# Antibody edits against a bacterial phycobilisome protein

A tryptophan, set beside a tyrosine on a loop, is the most distinctive residue of this site on a bacterial phycobilisome protein. The binder was an antibody Fv. All structures and outcomes here are model predictions, and experiments might show something different.

Target sequence: MLQSSQLQTLRSRYLQLTNQTLPDLAKTRAFSVRFNHCFQRIILDNLFQTCWYEALESKTPAYQQLSTSQLEAAIDLAEAIIEQPDEYLNQLNDNSLRWRGHKN

Starting Fv: VH: QVQLVESGGGVVKPGGSLRVSCVVSGFIFSEYYMHWVRQAPGKGLEWVSSIGLFGEETNYAESVKGRFTISRDNAKNSLYLQMNSLRAEDTAVYYCARLGDESYNIDALDPWGQGTLVTVSS VL: QAVVTQPPSVSGAPGQRVIISCTGSGSNIGARDYVHWYQQLPGTAPKLLIYGNNKRPSGVPDRFSGSKSGTSASLAITGLQAEDEADYYCQSIDGNLQAVFGGGTKLTVL

Computed backbone of the complex, before any changes:
Amino acid sequence: MLQSSQLQTLRSRYLQLTNQTLPDLAKTRAFSVRFNHCFQRIILDNLFQTCWYEALESKTPAYQQLSTSQLEAAIDLAEAIIEQPDEYLNQLNDNSLRWRGHKN
Amino acid sequence: QVQLVESGGGVVKPGGSLRVSCVVSGFIFSEYYMHWVRQAPGKGLEWVSSIGLFGEETNYAESVKGRFTISRDNAKNSLYLQMNSLRAEDTAVYYCARLGDESYNIDALDPWGQGTLVTVSS
Amino acid sequence: QAVVTQPPSVSGAPGQRVIISCTGSGSNIGARDYVHWYQQLPGTAPKLLIYGNNKRPSGVPDRFSGSKSGTSASLAITGLQAEDEADYYCQSIDGNLQAVFGGGTKLTVL
């Protein structure tokens, strides 16, 4: 079905950005995190403006639970991290850590 | 309270198979990468394997690649290590460990289980 | 091959200060890599002692401290006590982002 194919394409793009592109950039950029799951946490928490497991089922991969519009927004966040100065990612990480009780 | 409890260790002959398990509680299991680390008697710590949040990403030490399989069942809060074609040099205490908090200073293993002994002996 | 090197043993008398080094070679322990330290008391599982080069988890006494400079890290123990007698391991990652442990250092309290 058209929505199923679009959904799978968006999921693949999101995973490419978070598993490959962003970790590769972290080798040279002054990001406060380096690993795929850290970028996924940062993007998802900022998408929901809280710990993402408060909005989604925690026992299922988050990317499988997002709508097409939510995946588009997550991809937009990932692309903004690439395009903006390093401080943009670091601010998003500060937001995530604050929502999780690890930072003021 | 956070707990990791390993089980399934025992004595097995070379070439045999054994599956060790780690049951966790006190945290949201699917948020954390999990690791197996082993320690041969009187020796240091040796990293064995790691697994991503939902089992999609697995990594192995070269010494165990092709023989060991890490897996997890998030519904059961359980981590597994299937060990095949066992050799004498696989004799060790096997610890499960959680990759620590996602804060700035990540990649530390905290906490560790108490370990389960696997002995490969004729 | 990535290698992380620790002295095999160190010793000190009660009340003294000891330092355990952790030095990387190859592609490990780079400028952006963190070093973590574990204490393993005899007959027990390892316990996280220092993370992120220099931070202490709750419950770890402040006489344990960590530092890092370039490709080398250090664990300092001041006010040495008998219960500090243990094996100490540093840990970082290799070029494939896989955990790498140092060989371990046995601390003997004289």

Numbering is sequential along each chain. Binder residues are marked heavy or light, and unmarked residues are the target's.

At the start, heavy E31 lay against Y53 and paired with R100, while heavy F54 rested on W52 and the K59 to P61 loop. Heavy Y33 met N36 and H37, and heavy CDR3 and the light chain gathered around R34 and F35.

## Round 1: heavy L53N, F54Y and E56L

Heavy L53N, F54Y and E56L together made predicted affinity much higher. Heavy N53 settled against H37 and hydrogen-bonded to Q40, which leucine's side chain cannot do. The ring at heavy 54 shifted from W52 to L15, Q40, P61 and Y63, and heavy I28 and E31 now reached W52. Heavy L56 met L15, replacing a charge that only grazed P61 and Y63. Polar and oily groups seemed better matched, though no edit was isolated. All three were kept.

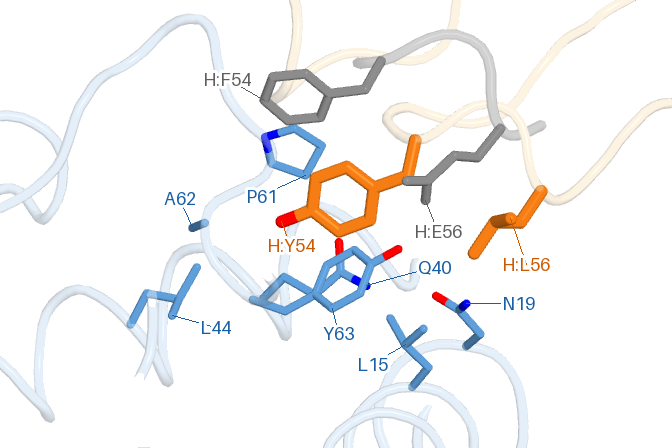
Heavy F54Y and E56L near L15, Q40, P61 and Y63, with old side chains gray, new ones orange and target residues blue. Throughout, dashed lines are the polar contacts of just the one model drawn; only those that persist from model to model count as bonds in the text.

## Round 2: heavy Y54H and D101L

With heavy Y54H and D101L, predicted affinity was far lower than for the best design so far. No reliable pose emerged. The edits shrank the ring at heavy 54 and removed the acid that paired with R41, and either could have mattered.

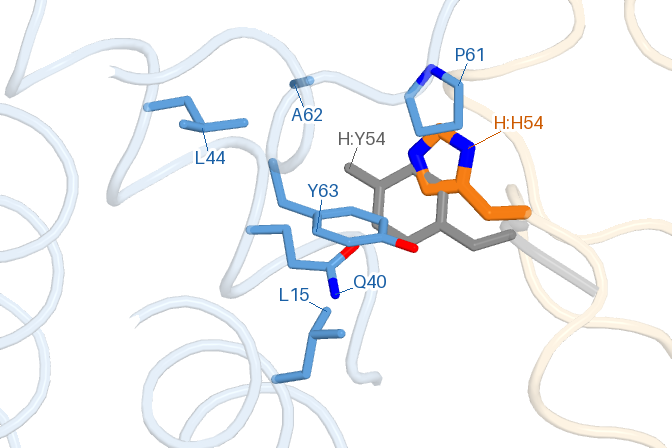
Heavy Y54H beside L15, Q40, P61 and Y63.

## Round 3: heavy I28N, E31D and G100N

Heavy I28N, E31D and G100N sent predicted affinity sharply lower. The model could not place this variant with confidence. Possible costs included a polar group against W52 and Y53, an acid with less reach toward R100, and added bulk at the glycine.

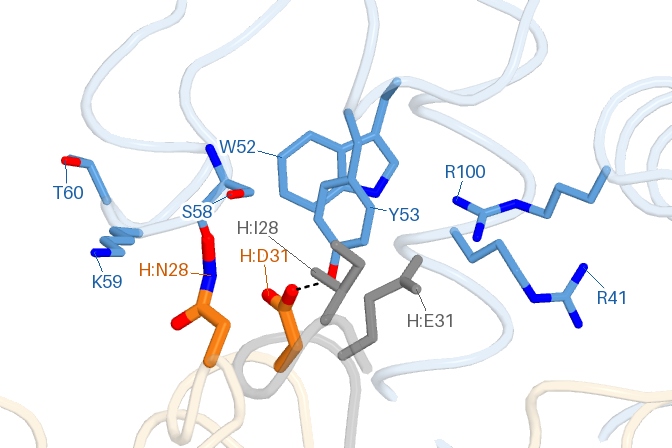
Heavy E31D and I28N with W52, Y53, S58 and R100.

## Round 4: heavy I28L and light D33N

Predicted affinity was much lower after heavy I28L and light D33N. Leucine retained isoleucine's contacts with W52, Y53 and S58, but the salt bridge from light 33 to R34 became a neutral hydrogen bond. Lost charge pairing was a plausible cause, although heavy S30 also lost its bond to the S58 backbone.

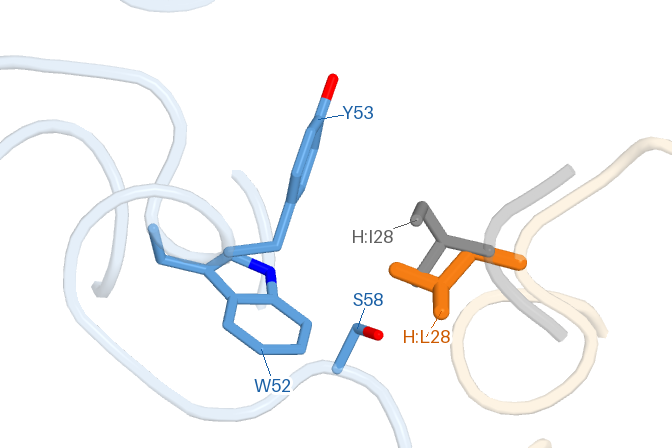
Heavy I28L next to W52, Y53 and S58.

## Round 5: heavy I28T and Y32M

Heavy I28T with Y32M gave lower predicted affinity. Threonine touched S58 but left W52 and Y53, and heavy 32 remained peripheral. Heavy E31 also lost its bonds to W52 and R100, suggesting that the loop had loosened from the aromatic pair.

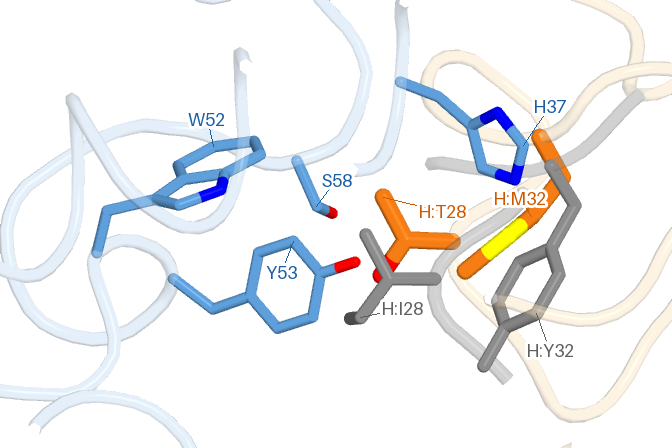
Heavy I28T and Y32M among H37, W52, Y53 and S58.

## Round 6: heavy E102Y, S103I and Y104L

Combining heavy E102Y, S103I and Y104L left predicted affinity far lower. Heavy E102 had lain along V33, R34, F35 and C38, bonding to backbone and pairing with R34; tyrosine met R41 instead. Heavy I103 touched H102 but lacked serine's bonds to R41 and N93, and heavy L104 lost contact with the target's L97. The salt bridge from heavy D101 to R41 also vanished, so the loop probably lost its polar anchoring.

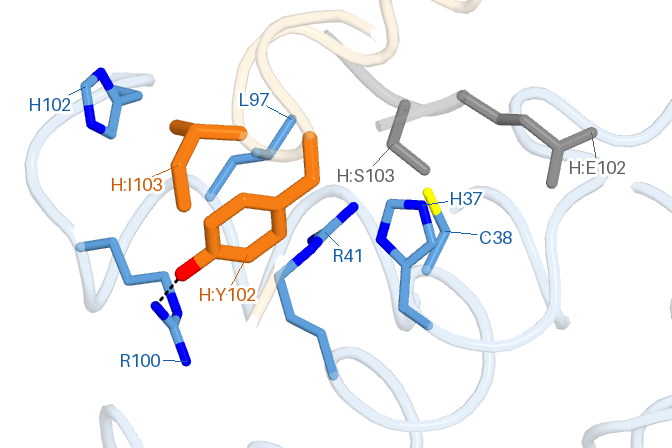
Heavy E102Y and S103I near H37, C38, R41 and H102, with the old binder laid onto the new pose.

## Round 7: heavy G100E and light D94N

Under heavy G100E and light D94N, predicted affinity fell much lower. Neither original residue did more than brush the target, and the variant had no dependable pose, so contacts left the result unexplained. Glycine may have helped shape the loop.

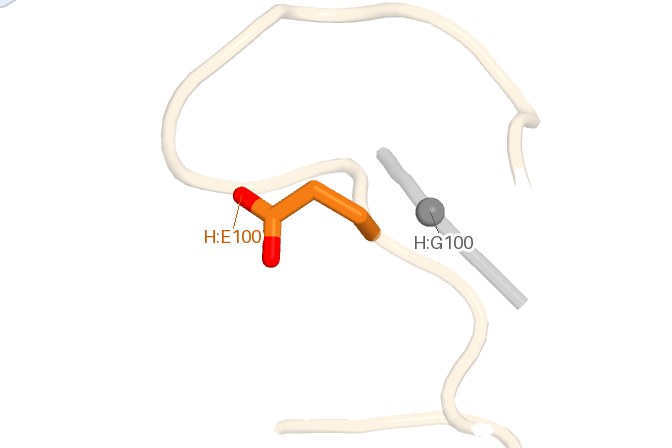
Heavy G100E, with no target residue close enough to draw.

## Round 8: heavy I28V and L56F

Heavy I28V and L56F brought much higher predicted affinity. Valine preserved the contacts with W52, Y53 and S58, while phenylalanine kept L15 and added Y63. The extra aromatic contact was the likelier source of the gain, though it was not tested alone. Both edits were carried forward, despite lost hydrogen bonds from heavy E57 to N19 and light R32 to the R29 backbone.

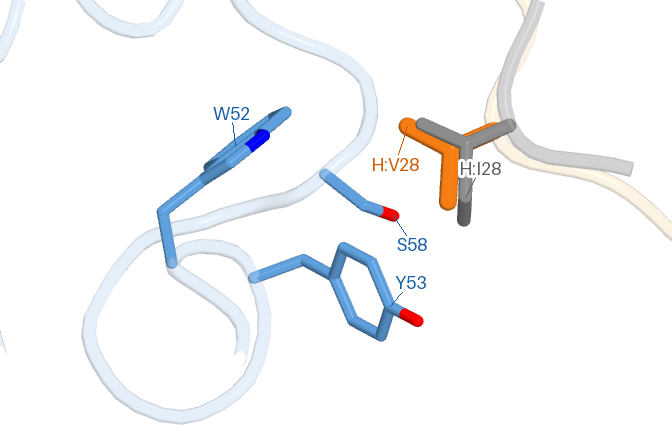
Heavy I28V beside W52, Y53 and S58.

## Round 9: heavy Y54Q

Heavy Y54Q alone made predicted affinity far lower. Tyrosine had spanned L15, Q40, P61 and Y63, whereas the glutamine variant could not be confidently positioned. A flexible amide was probably a poor substitute for a broad ring.

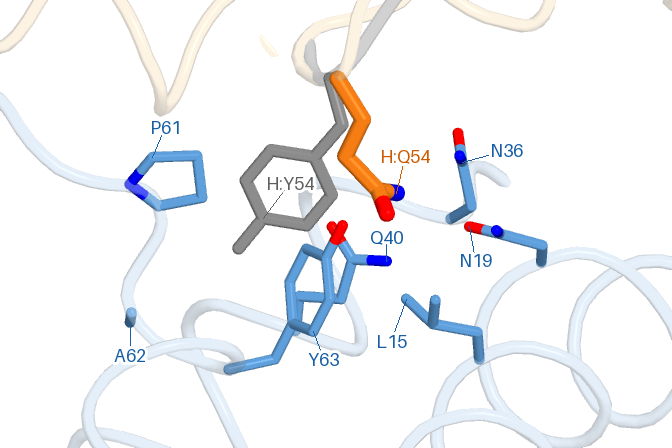
Heavy Y54Q near L15, Q40, P61 and Y63, with the variant laid onto the earlier design's pose.

## Round 10: heavy D101F

Predicted affinity was lower with heavy D101F. Aspartate had lain against R41 and formed a salt bridge, but phenylalanine found no lasting partner. Neighboring heavy E102 lost contacts with V33 and R34, suggesting that the charge pair also steadied the loop.

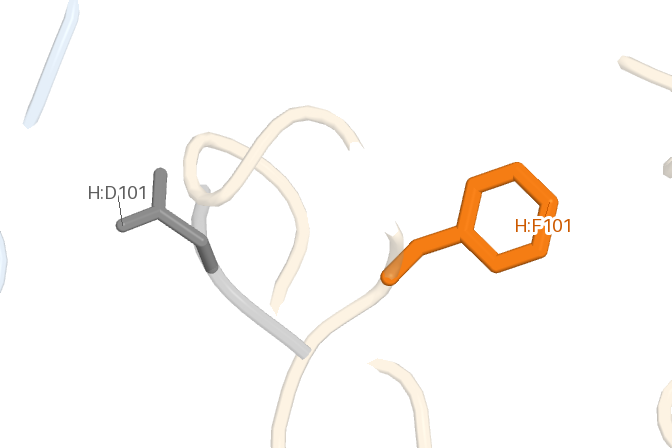
Heavy D101F, with the old binder laid onto the new pose and no target residue close enough to draw.

## Round 11: heavy Y54S

For heavy Y54S, predicted affinity was much lower. No convincing pose was found. Serine offered a hydroxyl without the ring that had covered L15 and P61, so a hydroxyl alone was apparently insufficient.

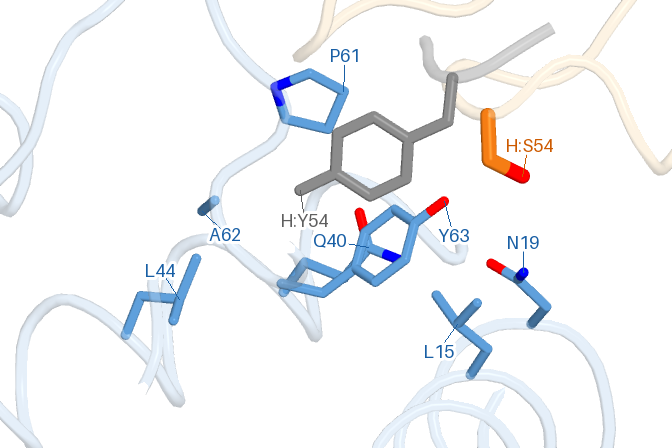
Heavy Y54S with L15, Q40, P61 and Y63.

## Round 12: heavy Y33N

Heavy Y33N led to higher predicted affinity. Like tyrosine, asparagine bonded to N36 and touched H37, but its backbone now hydrogen-bonded to H37, as did that of heavy E31. Heavy N53 gained a bond to N36 and heavy E57 regained N19, while heavy S30 lost S58. The smaller side chain may have let the loops seat closer. This became the best design so far.

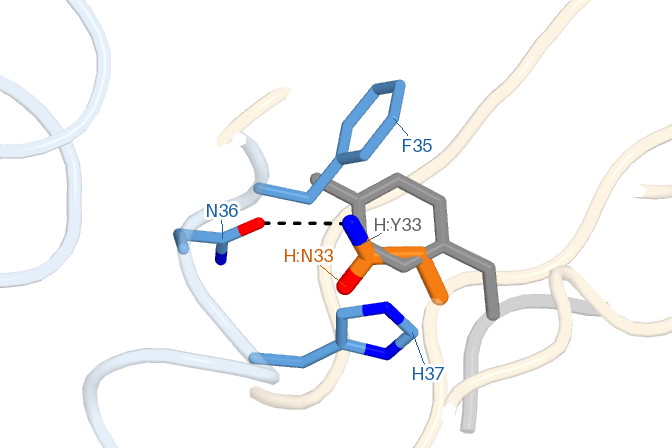
Heavy Y33N beside F35, N36 and H37.

## Round 13: heavy E31I and Y54W

Pairing heavy E31I with Y54W gave far lower predicted affinity. Tryptophan kept tyrosine's partners and added A62. Isoleucine still lay on W52 and Y53, but the bonds to W52, H37 and R100 were gone. Those losses offered the simpler explanation, leaving tryptophan's own effect uncertain.

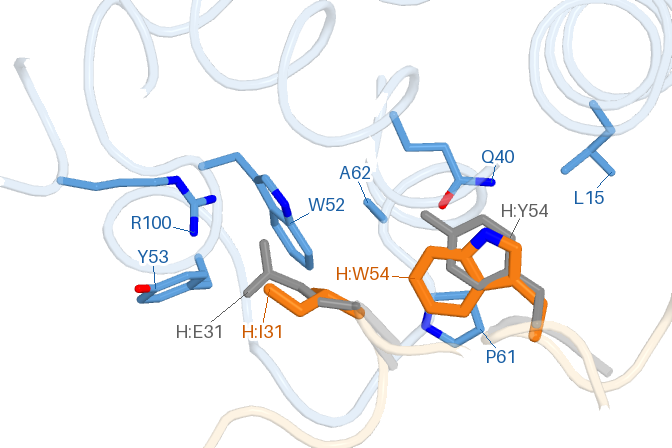
Heavy Y54W and E31I among L15, P61, W52, Y53 and R100.

## Round 14: heavy E31L

On its own, heavy E31L drove predicted affinity much lower. Leucine likewise touched W52 and Y53 without glutamate's polar bonds, and heavy V28 slipped off both rings. New light-chain contacts with R34 did not compensate. The position appeared to need a carboxylate reaching W52 and R100.

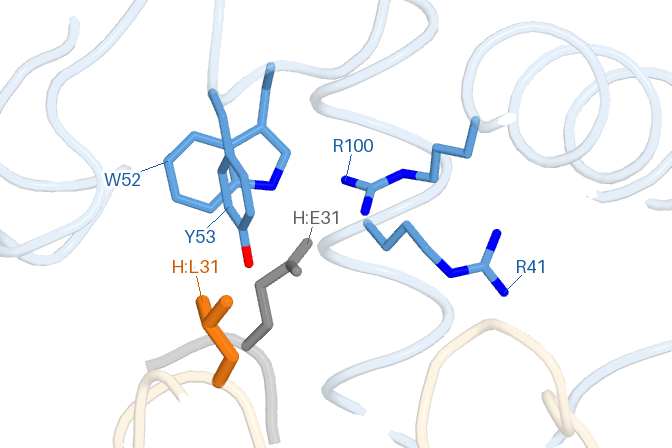
Heavy E31L near W52, Y53 and R100.

## Round 15: heavy E57R and E102S

After heavy E57R and E102S, predicted affinity was far lower. Glutamate at heavy 57 had bonded to and rested on N19; arginine reached its backbone and paired with D24, but brought positive charge near K27. Heavy E102 by now had no stable contact, and serine added a backbone bond to R41. Repulsion may have contributed, as may heavy V28 leaving W52 and Y53.

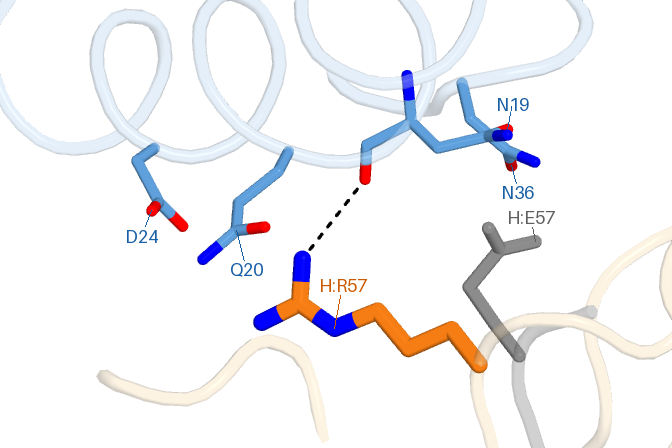
Heavy E57R with N19, Q20, D24 and N36.

## Round 16: heavy Y54S

Heavy Y54S, now tried alongside heavy N33, yielded much lower predicted affinity. Serine merely skimmed N19 and Y63 in place of tyrosine's broad contact. Heavy E31 and N33 lost their backbone bonds to H37, suggesting that the ring also supported the neighboring loop.

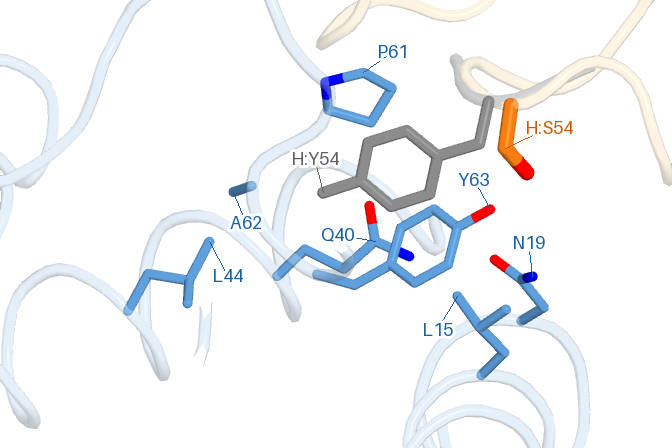
Heavy Y54S among L15, N19, P61 and Y63.

## Round 17: heavy Y54Q

In the same background, heavy Y54Q left predicted affinity far lower. Glutamine kept P61 and Y63 but missed L15 and Q40, and the same backbone bonds to H37 disappeared. Covering part of the patch seemed inadequate.

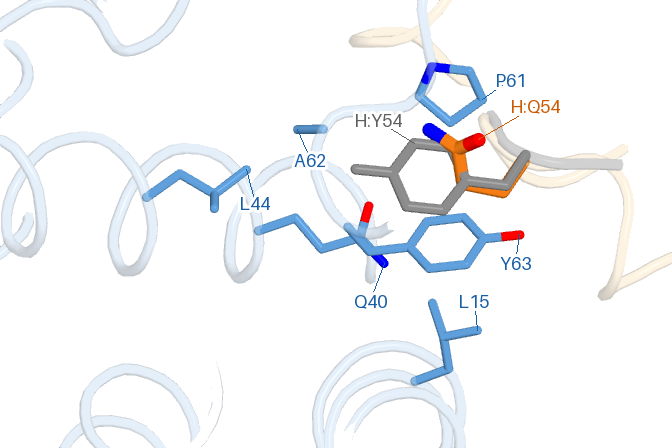
Heavy Y54Q beside L15, Q40, P61 and Y63.

## Round 18: heavy N33D and S103Y, light R32Y

Predicted affinity came out much lower with heavy N33D, heavy S103Y and light R32Y. Heavy D33 kept N36 but lost H37, while heavy Y103 reached H102, where serine had no steady partner. Light Y32 lay on R34 and removed a nearby like charge, but gave up hydrogen bonds to R34 and the backbone of A26, K27 and R29. The lost bonds probably outweighed the new packing.

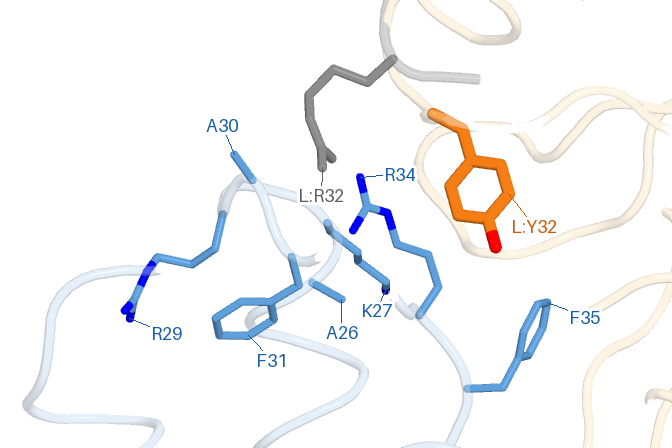
Light R32Y near A26, K27, R29 and R34.

## The resulting design

The best design overall came from round 12. It differed from the start by heavy I28V, Y33N, L53N, F54Y and E56F, and had a confidently modelled interface and much higher predicted affinity.

Final Fv: VH: QVQLVESGGGVVKPGGSLRVSCVVSGFVFSEYNMHWVRQAPGKGLEWVSSIGNYGFETNYAESVKGRFTISRDNAKNSLYLQMNSLRAEDTAVYYCARLGDESYNIDALDPWGQGTLVTVSS VL: QAVVTQPPSVSGAPGQRVIISCTGSGSNIGARDYVHWYQQLPGTAPKLLIYGNNKRPSGVPDRFSGSKSGTSASLAITGLQAEDEADYYCQSIDGNLQAVFGGGTKLTVL

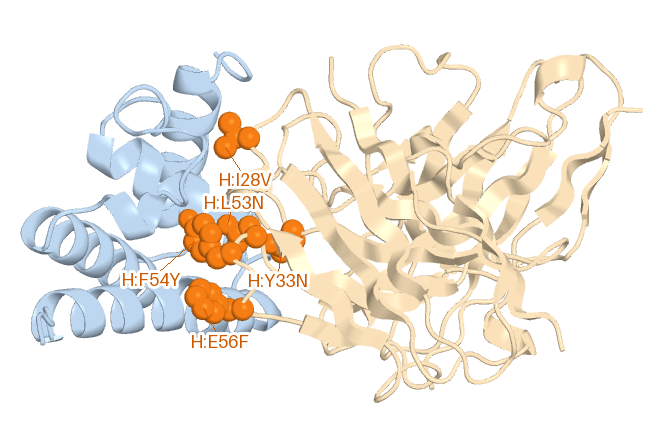
The final complex, with the target pale blue, the binder pale orange and side chains that differ from the start as orange spheres.

## What the target wants from a binder

The predictions favored aromatic cover over L15, P61 and Y63, supplied by heavy Y54 and F56, and a compact hydrophobe at heavy 28 against W52 and Y53. Around N36, H37 and Q40 they favored small neutral amides at heavy 33 and 53. Among these positions, only heavy 33 and 54 were edited alone.

The target's arginines were best met by acids: heavy E31 for R100, heavy D101 for R41 and, less certainly, light D33 for R34. Heavy E57 bonded to N19, light R32 held the backbone of A26, K27 and R29, and heavy L99, heavy D107 and light L97 surrounded F35.

The clearest things to avoid were serine or glutamine at heavy 54 and hydrophobic replacements for heavy E31 or D101. Combined edits also cautioned against replacing heavy G100, heavy E57 or light R32.